Antibody Fv recognition of a mixed-charge surface on a bacterial DDE Tnp4 domain-containing protein

The surface studied here posed an awkward chemical problem. Acidic and basic side chains lay close together, interrupted by prolines, glycines and a short polar loop, so a charge that suited one neighbor could offend the next. The target was a DDE Tnp4 domain-containing protein from Bacteria, and the binder was an antibody Fv with a heavy and a light chain. No measured affinities support what follows: the structures and the binding outcomes were all computed.

Target sequence: MNVGTVFRWKDFPDPRDGGVKARWFIYLGDSGYLSQVLIAYPCTTTSQINHFQDGGDRRSHDHYLFKKSPKSPFEEDCILDFDEPPHTPRKSSLENNLSIEEKGELDEQTLRMIYNRVCRSRTYSKVILMDIHESFNKAGITGLKKPK

Starting Fv, heavy chain then light chain: VH: EVQLQESGPSLVKPSQTLSLTCSVTGDSVEEQLWSWIRKFPGNKLEYMGYINEYDYTDYHPSLKSRISITRDTSKNQHYLQLSSVTTEDTATYYCANLNVPYWGEGTLVTVSA VL: DIVLTQSPATLSVTPGDSVSLSCRASQSVGSDLHWYQQKSHESPRLLIKYASKSMSGIPSRFSGSGSGTDFTLSINSVETEDFGMYFCQQREEKPYTFGGGTKLEIK

Co-folded model of the target and the binder:
Amino acid sequence: MNVGTVFRWKDFPDPRDGGVKARWFIYLGDSGYLSQVLIAYPCTTTSQINHFQDGGDRRSHDHYLFKKSPKSPFEEDCILDFDEPPHTPRKSSLENNLSIEEKGELDEQTLRMIYNRVCRSRTYSKVILMDIHESFNKAGITGLKKPK
Amino acid sequence: EVQLQESGPSLVKPSQTLSLTCSVTGDSVEEQLWSWIRKFPGNKLEYMGYINEYDYTDYHPSLKSRISITRDTSKNQHYLQLSSVTTEDTATYYCANLNVPYWGEGTLVTVSA
Amino acid sequence: DIVLTQSPATLSVTPGDSVSLSCRASQSVGSDLHWYQQKSHESPRLLIKYASKSMSGIPSRFSGSGSGTDFTLSINSVETEDFGMYFCQQREEKPYTFGGGTKLEIK
């Protein structure tokens, strides 16, 4: 799986409630054993957007709205939440997994924006950020500021 | 490499409970859907259900009242129980990993008086 | 439940022929359609995932196409080892379902 791959994980085991849910992710890289992925929330209804607006429980979160477009691998409007706790599934769990469908890759400009937002987030440890930095460099996305 | 092996009785009487064990060997223990699938005479395949690492289960609606899938992590096994069987439950039963699609060899279970 | 209809039920061919197997879904499954091969006395083997993505180690003569409701598995220049049953499976919506199969047999 390449850096910037957008994928859907249909039976993602949500650790918050012990159930399964379909979730969308952006692949940010790996350490060889753990993967680094950024969750994206489809927002075809106003209820998802409301979490990030006035009165919502995530109103203070750094976030980015992907509008649906023909060039986007997302099938609908999606919100990236950069203050969501990091998701680090095993790299092997992403390989050959039929519950995971790759949807396409984001362009370099978008990936540079994502990198900068992730680096500003207080939810990412320096170890995780260095793994992402190295993965982006290996993918040919260079000139990135090293995490503090 | 992962290997799956079904075990249990090959003959079950009507109205009894069919009980099968799937033993998993090799290095597997990731986010897995530990599943049961059966193949009827005439080559019809039916997904029966799965259990995941949080004990969340998904069952085929037609089986929901009679099926139970459970697991024992310490033995690296998962189990199928199908109650109140009839001759229509005669099939080859496979355990499978739906995420990394490994299938066991299958075991024929015949339901007859 | 999403019904997958495979046609033809049986396909008799001579080795070297090229063939197409059809799978039609009763409603859209997007690209969440997978192709399995099952030879006599063997467990099913996944050939193609997500309509068109070949699994590692699968001969290049196998290819898949389609999206939504109409899907095709193509075998260019059938070999004697290819005879057996072919099943499509959808995983877009629970319960996951299989097609009735196409038997590929020697003419």
């Amino acid at each position: 799986m390449n850096v910037g791959t957008v994928f859907r994980w249909k039976d993602f085991p949500d650790p918050r409630d012990g159930g399964v849910k379909a979730r969308w992710f952006i692949y940010l890289g790996d350490s060889g054993y753990l993967s680094q992925v950024l969750i994206a929330y489809p927002c075809t209804t106003t209820s998802q957007i409301n979490h990030f607006q006035d009165g919502g429980d995530r109103r203070s979160h750094d976030h980015y709205l992907f509008k649906k477009s023909p060039k986007s691998p997302f099938e609908e409007d999606c919100i990236l939440d950069f203050d969501e706790p990091p998701h680090t599934p095993r790299k092997s769990s992403l390989e050959n997994n039929l519950s995971i469908e790759e949807k396409g890759e984001l362009d370099e400009q978008t990936l540079r924006m994502i990198y900068n937002r992730v680096c500003r987030s207080r939810t990412y440890s320096k170890v995780i950020l260095m793994d992402i930095h190295e993965s982006f460099n290996k993918a040919g996305i260079t000139g990135l500021k090293k995490p503090k | 490499e992962v290997q799956l092996q079904e075990s249990g009785p090959s003959l079950v009487k009507p109205s009894q409970t069919l009980s099968l064990t799937c033993s998993v060997t090799g290095d597997s223990v990731e986010e897995q859907l530990w599943s049961w699938i059966r193949k009827f005479p005439g080559n019809k395949l039916e997904y029966m259900g799965y259990i995941n690492e949080y004990d969340y289960t998904d069952y085929h609606p037609s089986l929901k009242s009679r099926i139970s899938i459970t697991r024992d992590t310490s033995k690296n096994q998962h189990y199928l129980q199908l109650s109140s069987v009839t001759t229509e439950d005669t099939a080859t039963y496979y355990c499978a990993n739906l995420n990394v699609p490994y299938w066991g060899e299958g075991t024929l279970v015949t339901v007859s008086a | 439940d999403i019904v997958l209809t495979q046609s033809p039920a049986t396909l008799s061919v001579t080795p070297g022929d090229s063939v197409s197997l059809s799978c039609r879904a009763s409603q859209s499954v997007g690209s969440d359609l997978h192709w399995y091969q099952q030879k006599s006395h063997e467990s099913p083997r996944l050939l193609i995932k997500y309509a068109s993505k070949s699994m590692s180690g699968i001969p290049s003569r196998f290819s898949g196409s389609g999206s939504g409701t109409d899907f095709t598995l193509s075998i260019n220049s059938v070999e004697t080892e290819d005879f057996g049953m072919y099943f499509c499976q959808q995983r877009e919506e629970k319960p996951y379902t299989f097609g009735g199969g196409t038997k590929l047999e020697i003419k």

Residues were numbered sequentially along each chain as shown, not by an antibody scheme. On the target, Arg8, Lys10, Asp11 and Pro13 lay on or beside one strand, Arg90 to Leu94 formed a basic and polar patch, and Glu95 to Ser99 led through a loop to Ile100 and Glu101. The starting Fv was the first reference. Each mutant was compared with the current reference and replaced it only if predicted to bind better.

Mutant 1. The light-chain substitution Y50V was made in CDR-L2. Tyr50 had packed on target Leu98, Ile100 and Glu101, and its side chain had hydrogen-bonded to the backbone of Leu98 and Ile100. Bottom line on Y50V: poorer predicted binding, and the reference stood. Val50 made no lasting contact with the target. Nearby, light Glu92 lost its salt bridge with target Arg8 and came close to Glu101, a like charge. The likely reason was that valine, small and without a hydroxyl group, could replace neither the packing nor the hydrogen bonds.

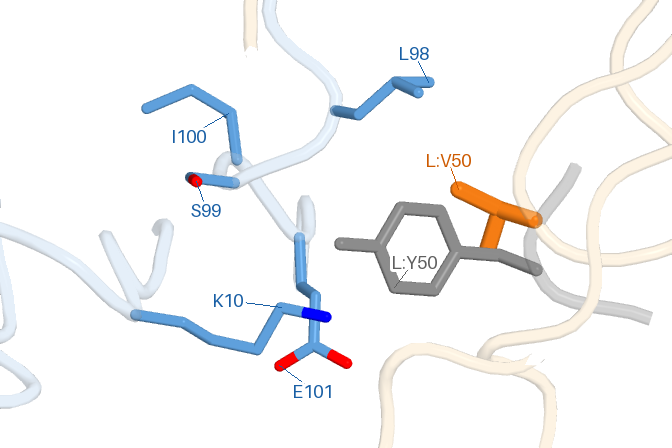
Light-chain Y50V near target Lys10, Leu98, Ser99, Ile100 and Glu101, with the old side chain in gray, the new one in orange and target residues in blue. Here and below, any dashes link polar atoms that lie close in one sampled model; some don't hold up in repeat predictions, and the text doesn't count them.

Mutant 2. Two heavy-chain substitutions were combined, L33K in CDR-H1 and P101W in CDR-H3. Leu33 had packed on target Asp11, and Pro101 on target Leu98. Against the target, the L33K and P101W form was predicted to perform far worse than the reference, which was kept. The model could not place either new side chain reliably, so the contacts did not explain the result, and the two substitutions could not be judged separately.

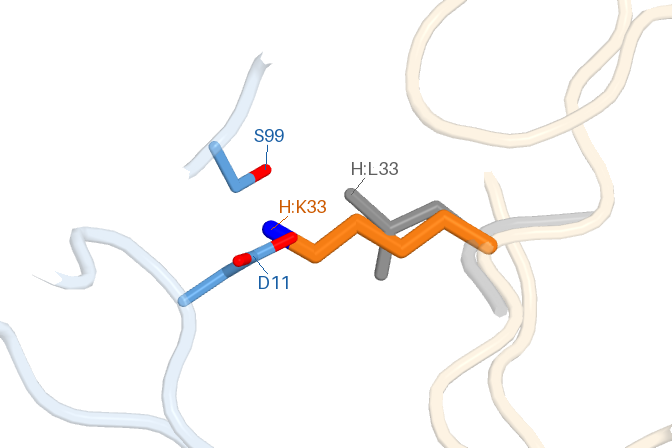
Heavy-chain L33K, laid onto the earlier design's pose, near target Asp11 and Ser99.

Mutant 3. Three substitutions were combined: heavy N52H in CDR-H2, heavy V100K in CDR-H3 and light Y96R in CDR-L3. Asn52 had only grazed target Pro13 and Val20, Val100 had sat loosely near Glu95 and Asn96, and Tyr96 had made no lasting contact. For this combination, the model expected binding to rise, and the mutant became the reference. His52 packed on Pro13 and Val20 and hydrogen-bonded to the backbone of Asp11, while light Arg96 formed a salt bridge with Asp11. Lys100 stayed in loose contact, now near Ser92 as well. Opposite charges meeting at Asp11 probably helped, but the three contributions were not separated.

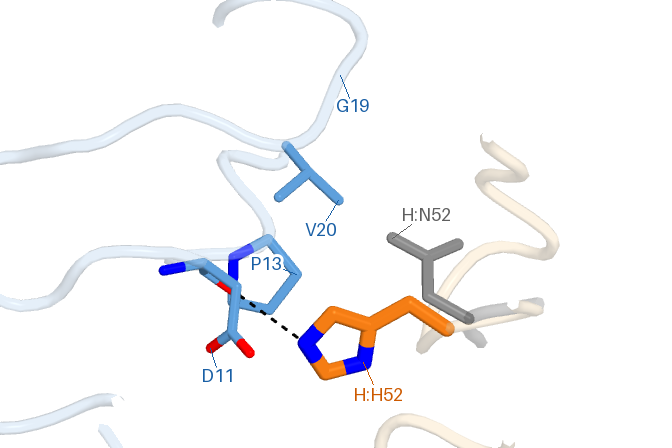
Heavy-chain N52H near target Asp11, Pro13, Gly19 and Val20.

Mutant 4. The heavy-chain substitution E31W was made in CDR-H1. In the new reference, Glu31 packed on target Arg90 and formed a salt bridge with it. Bottom line on E31W: poorer predicted binding, and the reference was unchanged. Trp31 still packed on Arg90 but could not pair with its charge. Heavy Lys100 gained a hydrogen bond to the backbone of Ser92, while light Asp32 no longer packed on Lys10. Loss of the charge pair may have counted against tryptophan in this background.

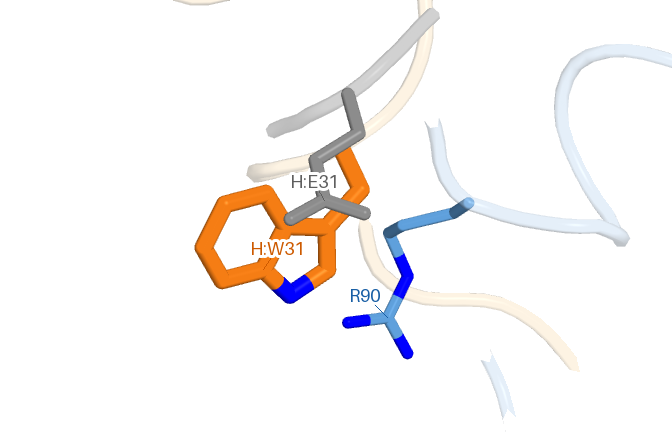
Heavy-chain E31W near target Arg90.

Mutant 5. The heavy-chain substitution K100N was made in CDR-H3. Lys100 had lain loosely beside target Ser92, Glu95 and Asn96. Against the target, the K100N form was predicted to perform worse than the reference, which was retained. Asn100 made only slight contact, with target Leu98. Light Tyr50 regained contacts with Ile100, but heavy Leu33 lost its packing on Asp11. A plausible reason was the loss of a positive charge near Glu95.

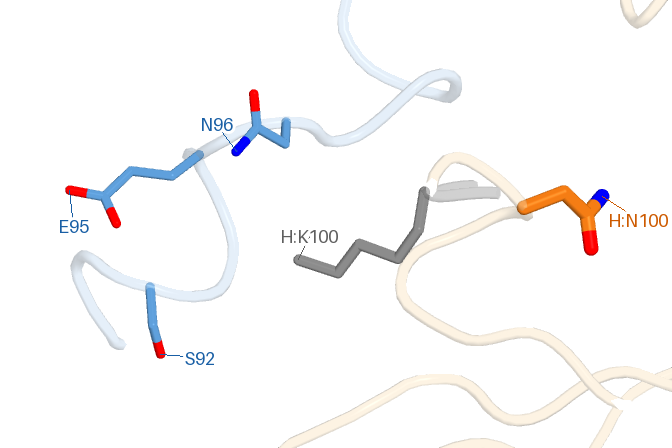
Heavy-chain K100N near target Ser92, Glu95 and Asn96.

Mutant 6. The heavy-chain substitution L98D was made in CDR-H3. Binder Leu98 had made only slight contact with target Leu98. For L98D, the model expected binding to rise, and the mutant became the reference. Binder Asp98 touched the target no more than leucine had, so its own contacts did not account for the gain. Around it, however, heavy His52 now packed on target Asp11, and heavy Asn99 and light Arg91 each hydrogen-bonded to Ser99. An indirect effect through these neighbors was possible.

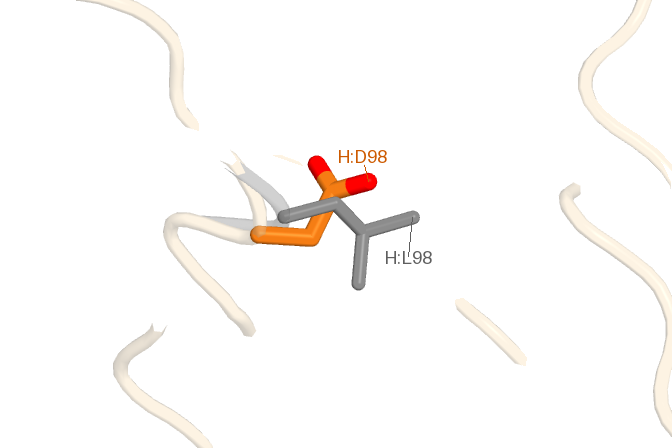
Heavy-chain L98D, with no target residue close enough to be drawn.

Mutant 7. Heavy L33E in CDR-H1 was combined with light R91G in CDR-L3. Leu33 had packed on target Asp11. Arg91 had packed on target Leu98 and hydrogen-bonded to Ser99. Bottom line on L33E with R91G: far poorer predicted binding, and the reference stood. Glu33 placed a second negative charge near Asp11, and Gly91 kept only slight contact with Lys10. Heavy Asn99 also lost its hydrogen bond to Ser99. Repulsion at Asp11 was a likely contributor, although this mutant alone could not separate it from the loss of arginine.

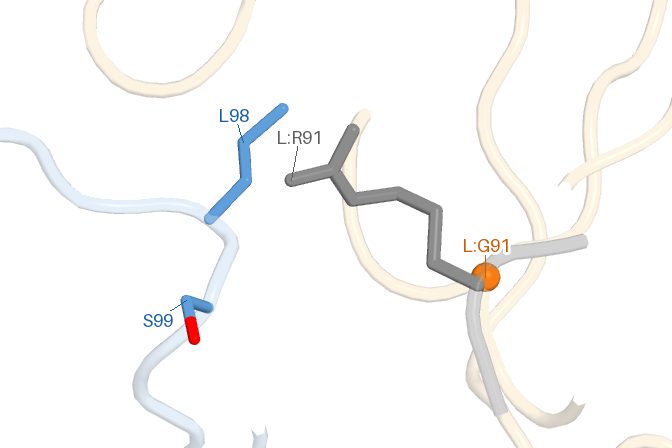
Light-chain R91G near target Leu98 and Ser99.

Mutant 8. Three heavy-chain substitutions were combined: Q32W in CDR-H1, E53L in CDR-H2 and N99Y in CDR-H3. Gln32 had only brushed target Ser92, and Glu53 had packed on Pro13. Asn99 had hydrogen-bonded to Asp11, Asn97 and Ser99, packed on Asn97 and paired backbone to backbone with target Leu98. Against the target, this form was predicted to perform worse than the reference, which was kept. Trp32 packed on Ser92 and Leu53 still packed on Pro13. Tyr99 kept the packing and the backbone pairing but lost the other hydrogen bonds, a likely cost on so polar a loop. The shares of the three substitutions remained unknown.

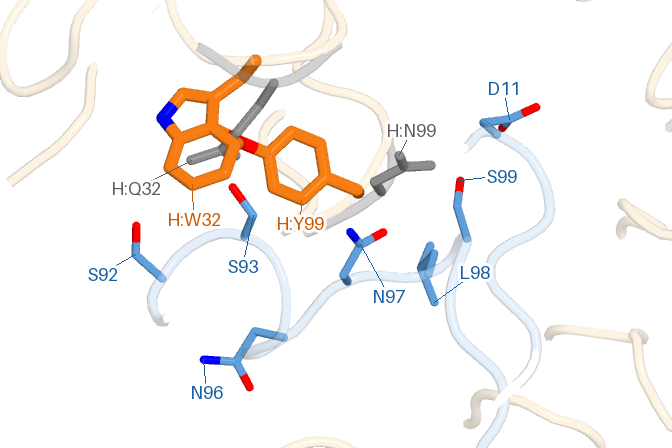
Heavy-chain N99Y and Q32W near target Asp11, Ser92, Ser93, Asn96, Asn97, Leu98 and Ser99.

Mutant 9. Heavy E31W was combined with light R91G. Glu31 had packed on target Arg90 and formed a salt bridge with it, while Arg91 had packed on target Leu98 and hydrogen-bonded to Ser99. For E31W with R91G, the model expected binding to rise, and the mutant became the reference. Trp31 kept its packing on Arg90, and Gly91 was left with slight contact at Lys10. Heavy Asn99 lost its bonds to Asn97, Ser99 and the backbone of Leu98. In exchange, heavy Gln32 hydrogen-bonded to the backbone of Ser92, Glu53 to Ser93, and heavy Tyr50 packed on Asp11. These new polar contacts may have outweighed the losses, but neither substitution was tested alone in this background.

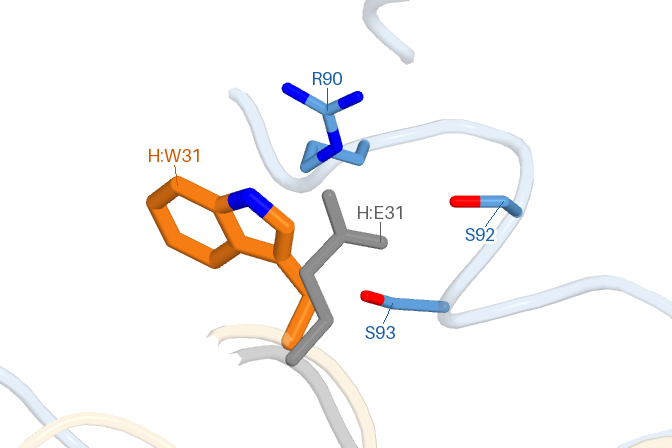
Heavy-chain E31W near target Arg90, Ser92 and Ser93.

Mutant 10. Three light-chain substitutions were combined: D32E in CDR-L1, with E92N and R96N in CDR-L3. Asp32 had packed on and formed a salt bridge with target Lys10, Glu92 had paired with Arg8, and Arg96 with Asp11. Bottom line on this combination: far poorer predicted binding, and the reference was unchanged. Glu32 bridged both Arg8 and Lys10, but Asn92 made no lasting contact and Asn96 only a slight one with Lys10. The two neutral asparagines had given up charge pairs, which was the probable reason.

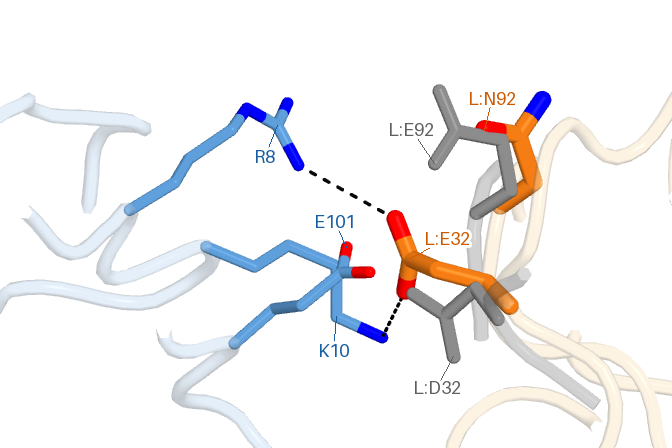
Light-chain D32E and E92N near target Arg8, Lys10 and Glu101.

Mutant 11. Heavy D98L was combined with light G91R and R96Y, which restored the starting residue at all three positions. Heavy Asp98 had packed on target Leu98 and paired with it backbone to backbone, despite lying near the like charge of Asp11. Gly91 had made slight contact with Lys10, and Arg96 a salt bridge with Asp11. Against the target, this form was predicted to perform worse than the reference, which was kept. Binder Leu98 kept only slight contact, Arg91 packed on target Leu98 and bonded to Lys10 through its backbone, and Tyr96 had no lasting contact. Loss of the Arg96 charge pair probably contributed, in a share that could not be fixed.

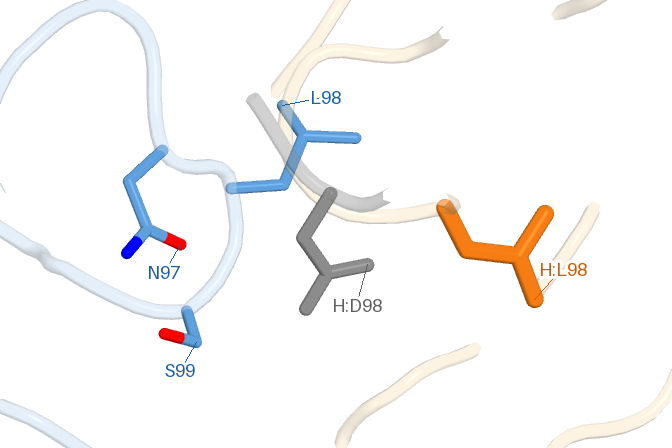
Heavy-chain D98L near target Asn97, Leu98 and Ser99.

Mutant 12. Heavy Y54N was combined with light Y50V and K53R, all in CDR2 loops. Heavy Tyr54 had packed on target Pro13 and Pro15. Light Tyr50 had packed on Lys10, Leu98, Ile100 and Glu101 and hydrogen-bonded to Lys10 and to the backbone of Leu98 and Ile100. Light Lys53 had only skirted Glu102. For this combination, the model expected binding to fall, and the reference stood. Asn54 kept Pro13 and gained hydrogen bonds to the backbone of Gly18 and Gly19, and Arg53 formed a salt bridge with Glu102. Val50, however, packed only on Glu101. Losing the tyrosine's packing and hydrogen bonds was the likeliest cause, in keeping with the first mutant.

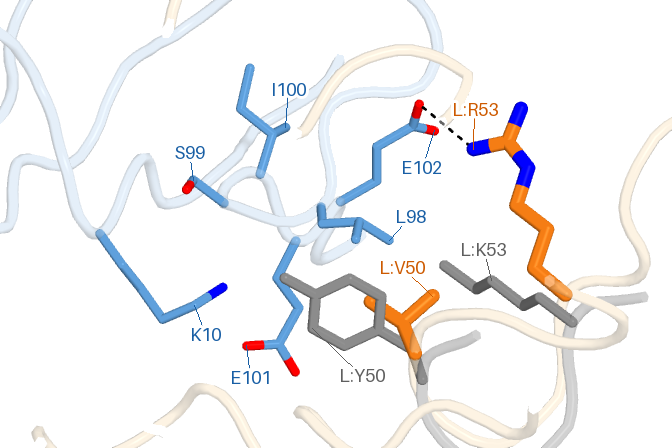
Light-chain Y50V and K53R near target Lys10, Leu98, Ser99, Ile100, Glu101 and Glu102.

Mutant 13. Two heavy-chain substitutions were combined, W31E and K100L. Trp31 had packed on target Arg90, and Lys100 had paired backbone to backbone with Asn96. Bottom line on W31E with K100L: far poorer predicted binding, and the reference was unchanged. Glu31 regained its salt bridge with Arg90, yet Leu100 made only slight contact with Glu95 and Asn96, and the hydrogen bonds from Gln32 and Glu53 to the serines disappeared. Loss of positive charge near Glu95 may again have mattered, though the two effects were not separated.

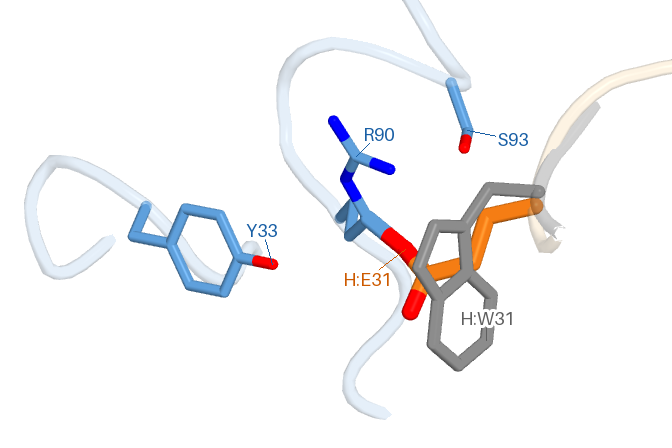
Heavy-chain W31E near target Tyr33, Arg90 and Ser93.

Mutant 14. The light-chain substitution G91F was made in CDR-L3. Gly91 had made only slight contact with target Lys10. Against the target, the G91F form was predicted to perform worse than the reference, which was retained. Phe91 packed on Lys10 and hydrogen-bonded to it through its backbone, and heavy Asn99 regained its bonds to Asn97 and Leu98. Heavy Gln32 lost Ser92, however, and heavy Tyr50 lost Asp11. The added bulk may have disturbed these more distant contacts.

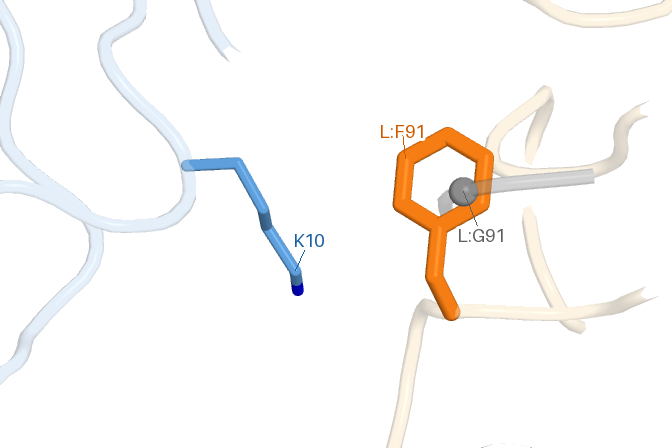
Light-chain G91F near target Lys10.

The best design overall was therefore mutant 9, predicted to bind far better than the starting Fv. It carried heavy E31W, N52H, L98D and V100K, and light R91G and Y96R.

Final Fv, heavy chain then light chain: VH: EVQLQESGPSLVKPSQTLSLTCSVTGDSVEWQLWSWIRKFPGNKLEYMGYIHEYDYTDYHPSLKSRISITRDTSKNQHYLQLSSVTTEDTATYYCANDNKPYWGEGTLVTVSA VL: DIVLTQSPATLSVTPGDSVSLSCRASQSVGSDLHWYQQKSHESPRLLIKYASKSMSGIPSRFSGSGSGTDFTLSINSVETEDFGMYFCQQGEEKPRTFGGGTKLEIK

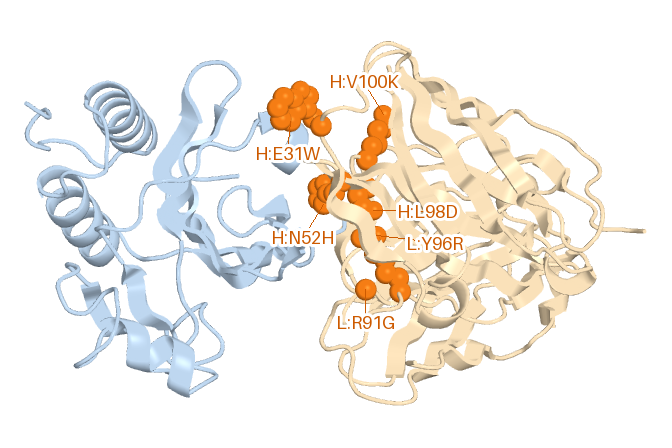
The whole final complex, with the target in pale blue, the binder in pale orange and the side chains that differ from the start as orange spheres.

What this target wants from a binder

The predictions favored matching each charge to its own partner. On the light chain, acidic residues at 32 and 92 faced Lys10 and Arg8, and arginine at 96 faced Asp11; neutral replacements at 92 and 96 appeared only in poorer combinations. Light position 50 called for tyrosine, which combined packing with hydrogen bonds, and valine was unfavorable both alone and in company.

On the heavy chain, position 33 was best left as leucine beside Asp11, since both charged replacements came in much poorer mutants, though never alone. Position 100 favored lysine near Glu95, position 99 a small polar asparagine, and position 52 a histidine, the last two judged only in combinations. Aspartate at 98 was favored over leucine, for reasons its own contacts left unclear.

Two positions depended on context. Tryptophan at heavy 31 was unfavorable in an earlier background but belonged to the best design, as did glycine at light 91, where phenylalanine was predicted to be worse. The predictions advised against adding negative charge beside Asp11, giving up the light-chain salt bridges, or judging a substitution by its new contacts alone.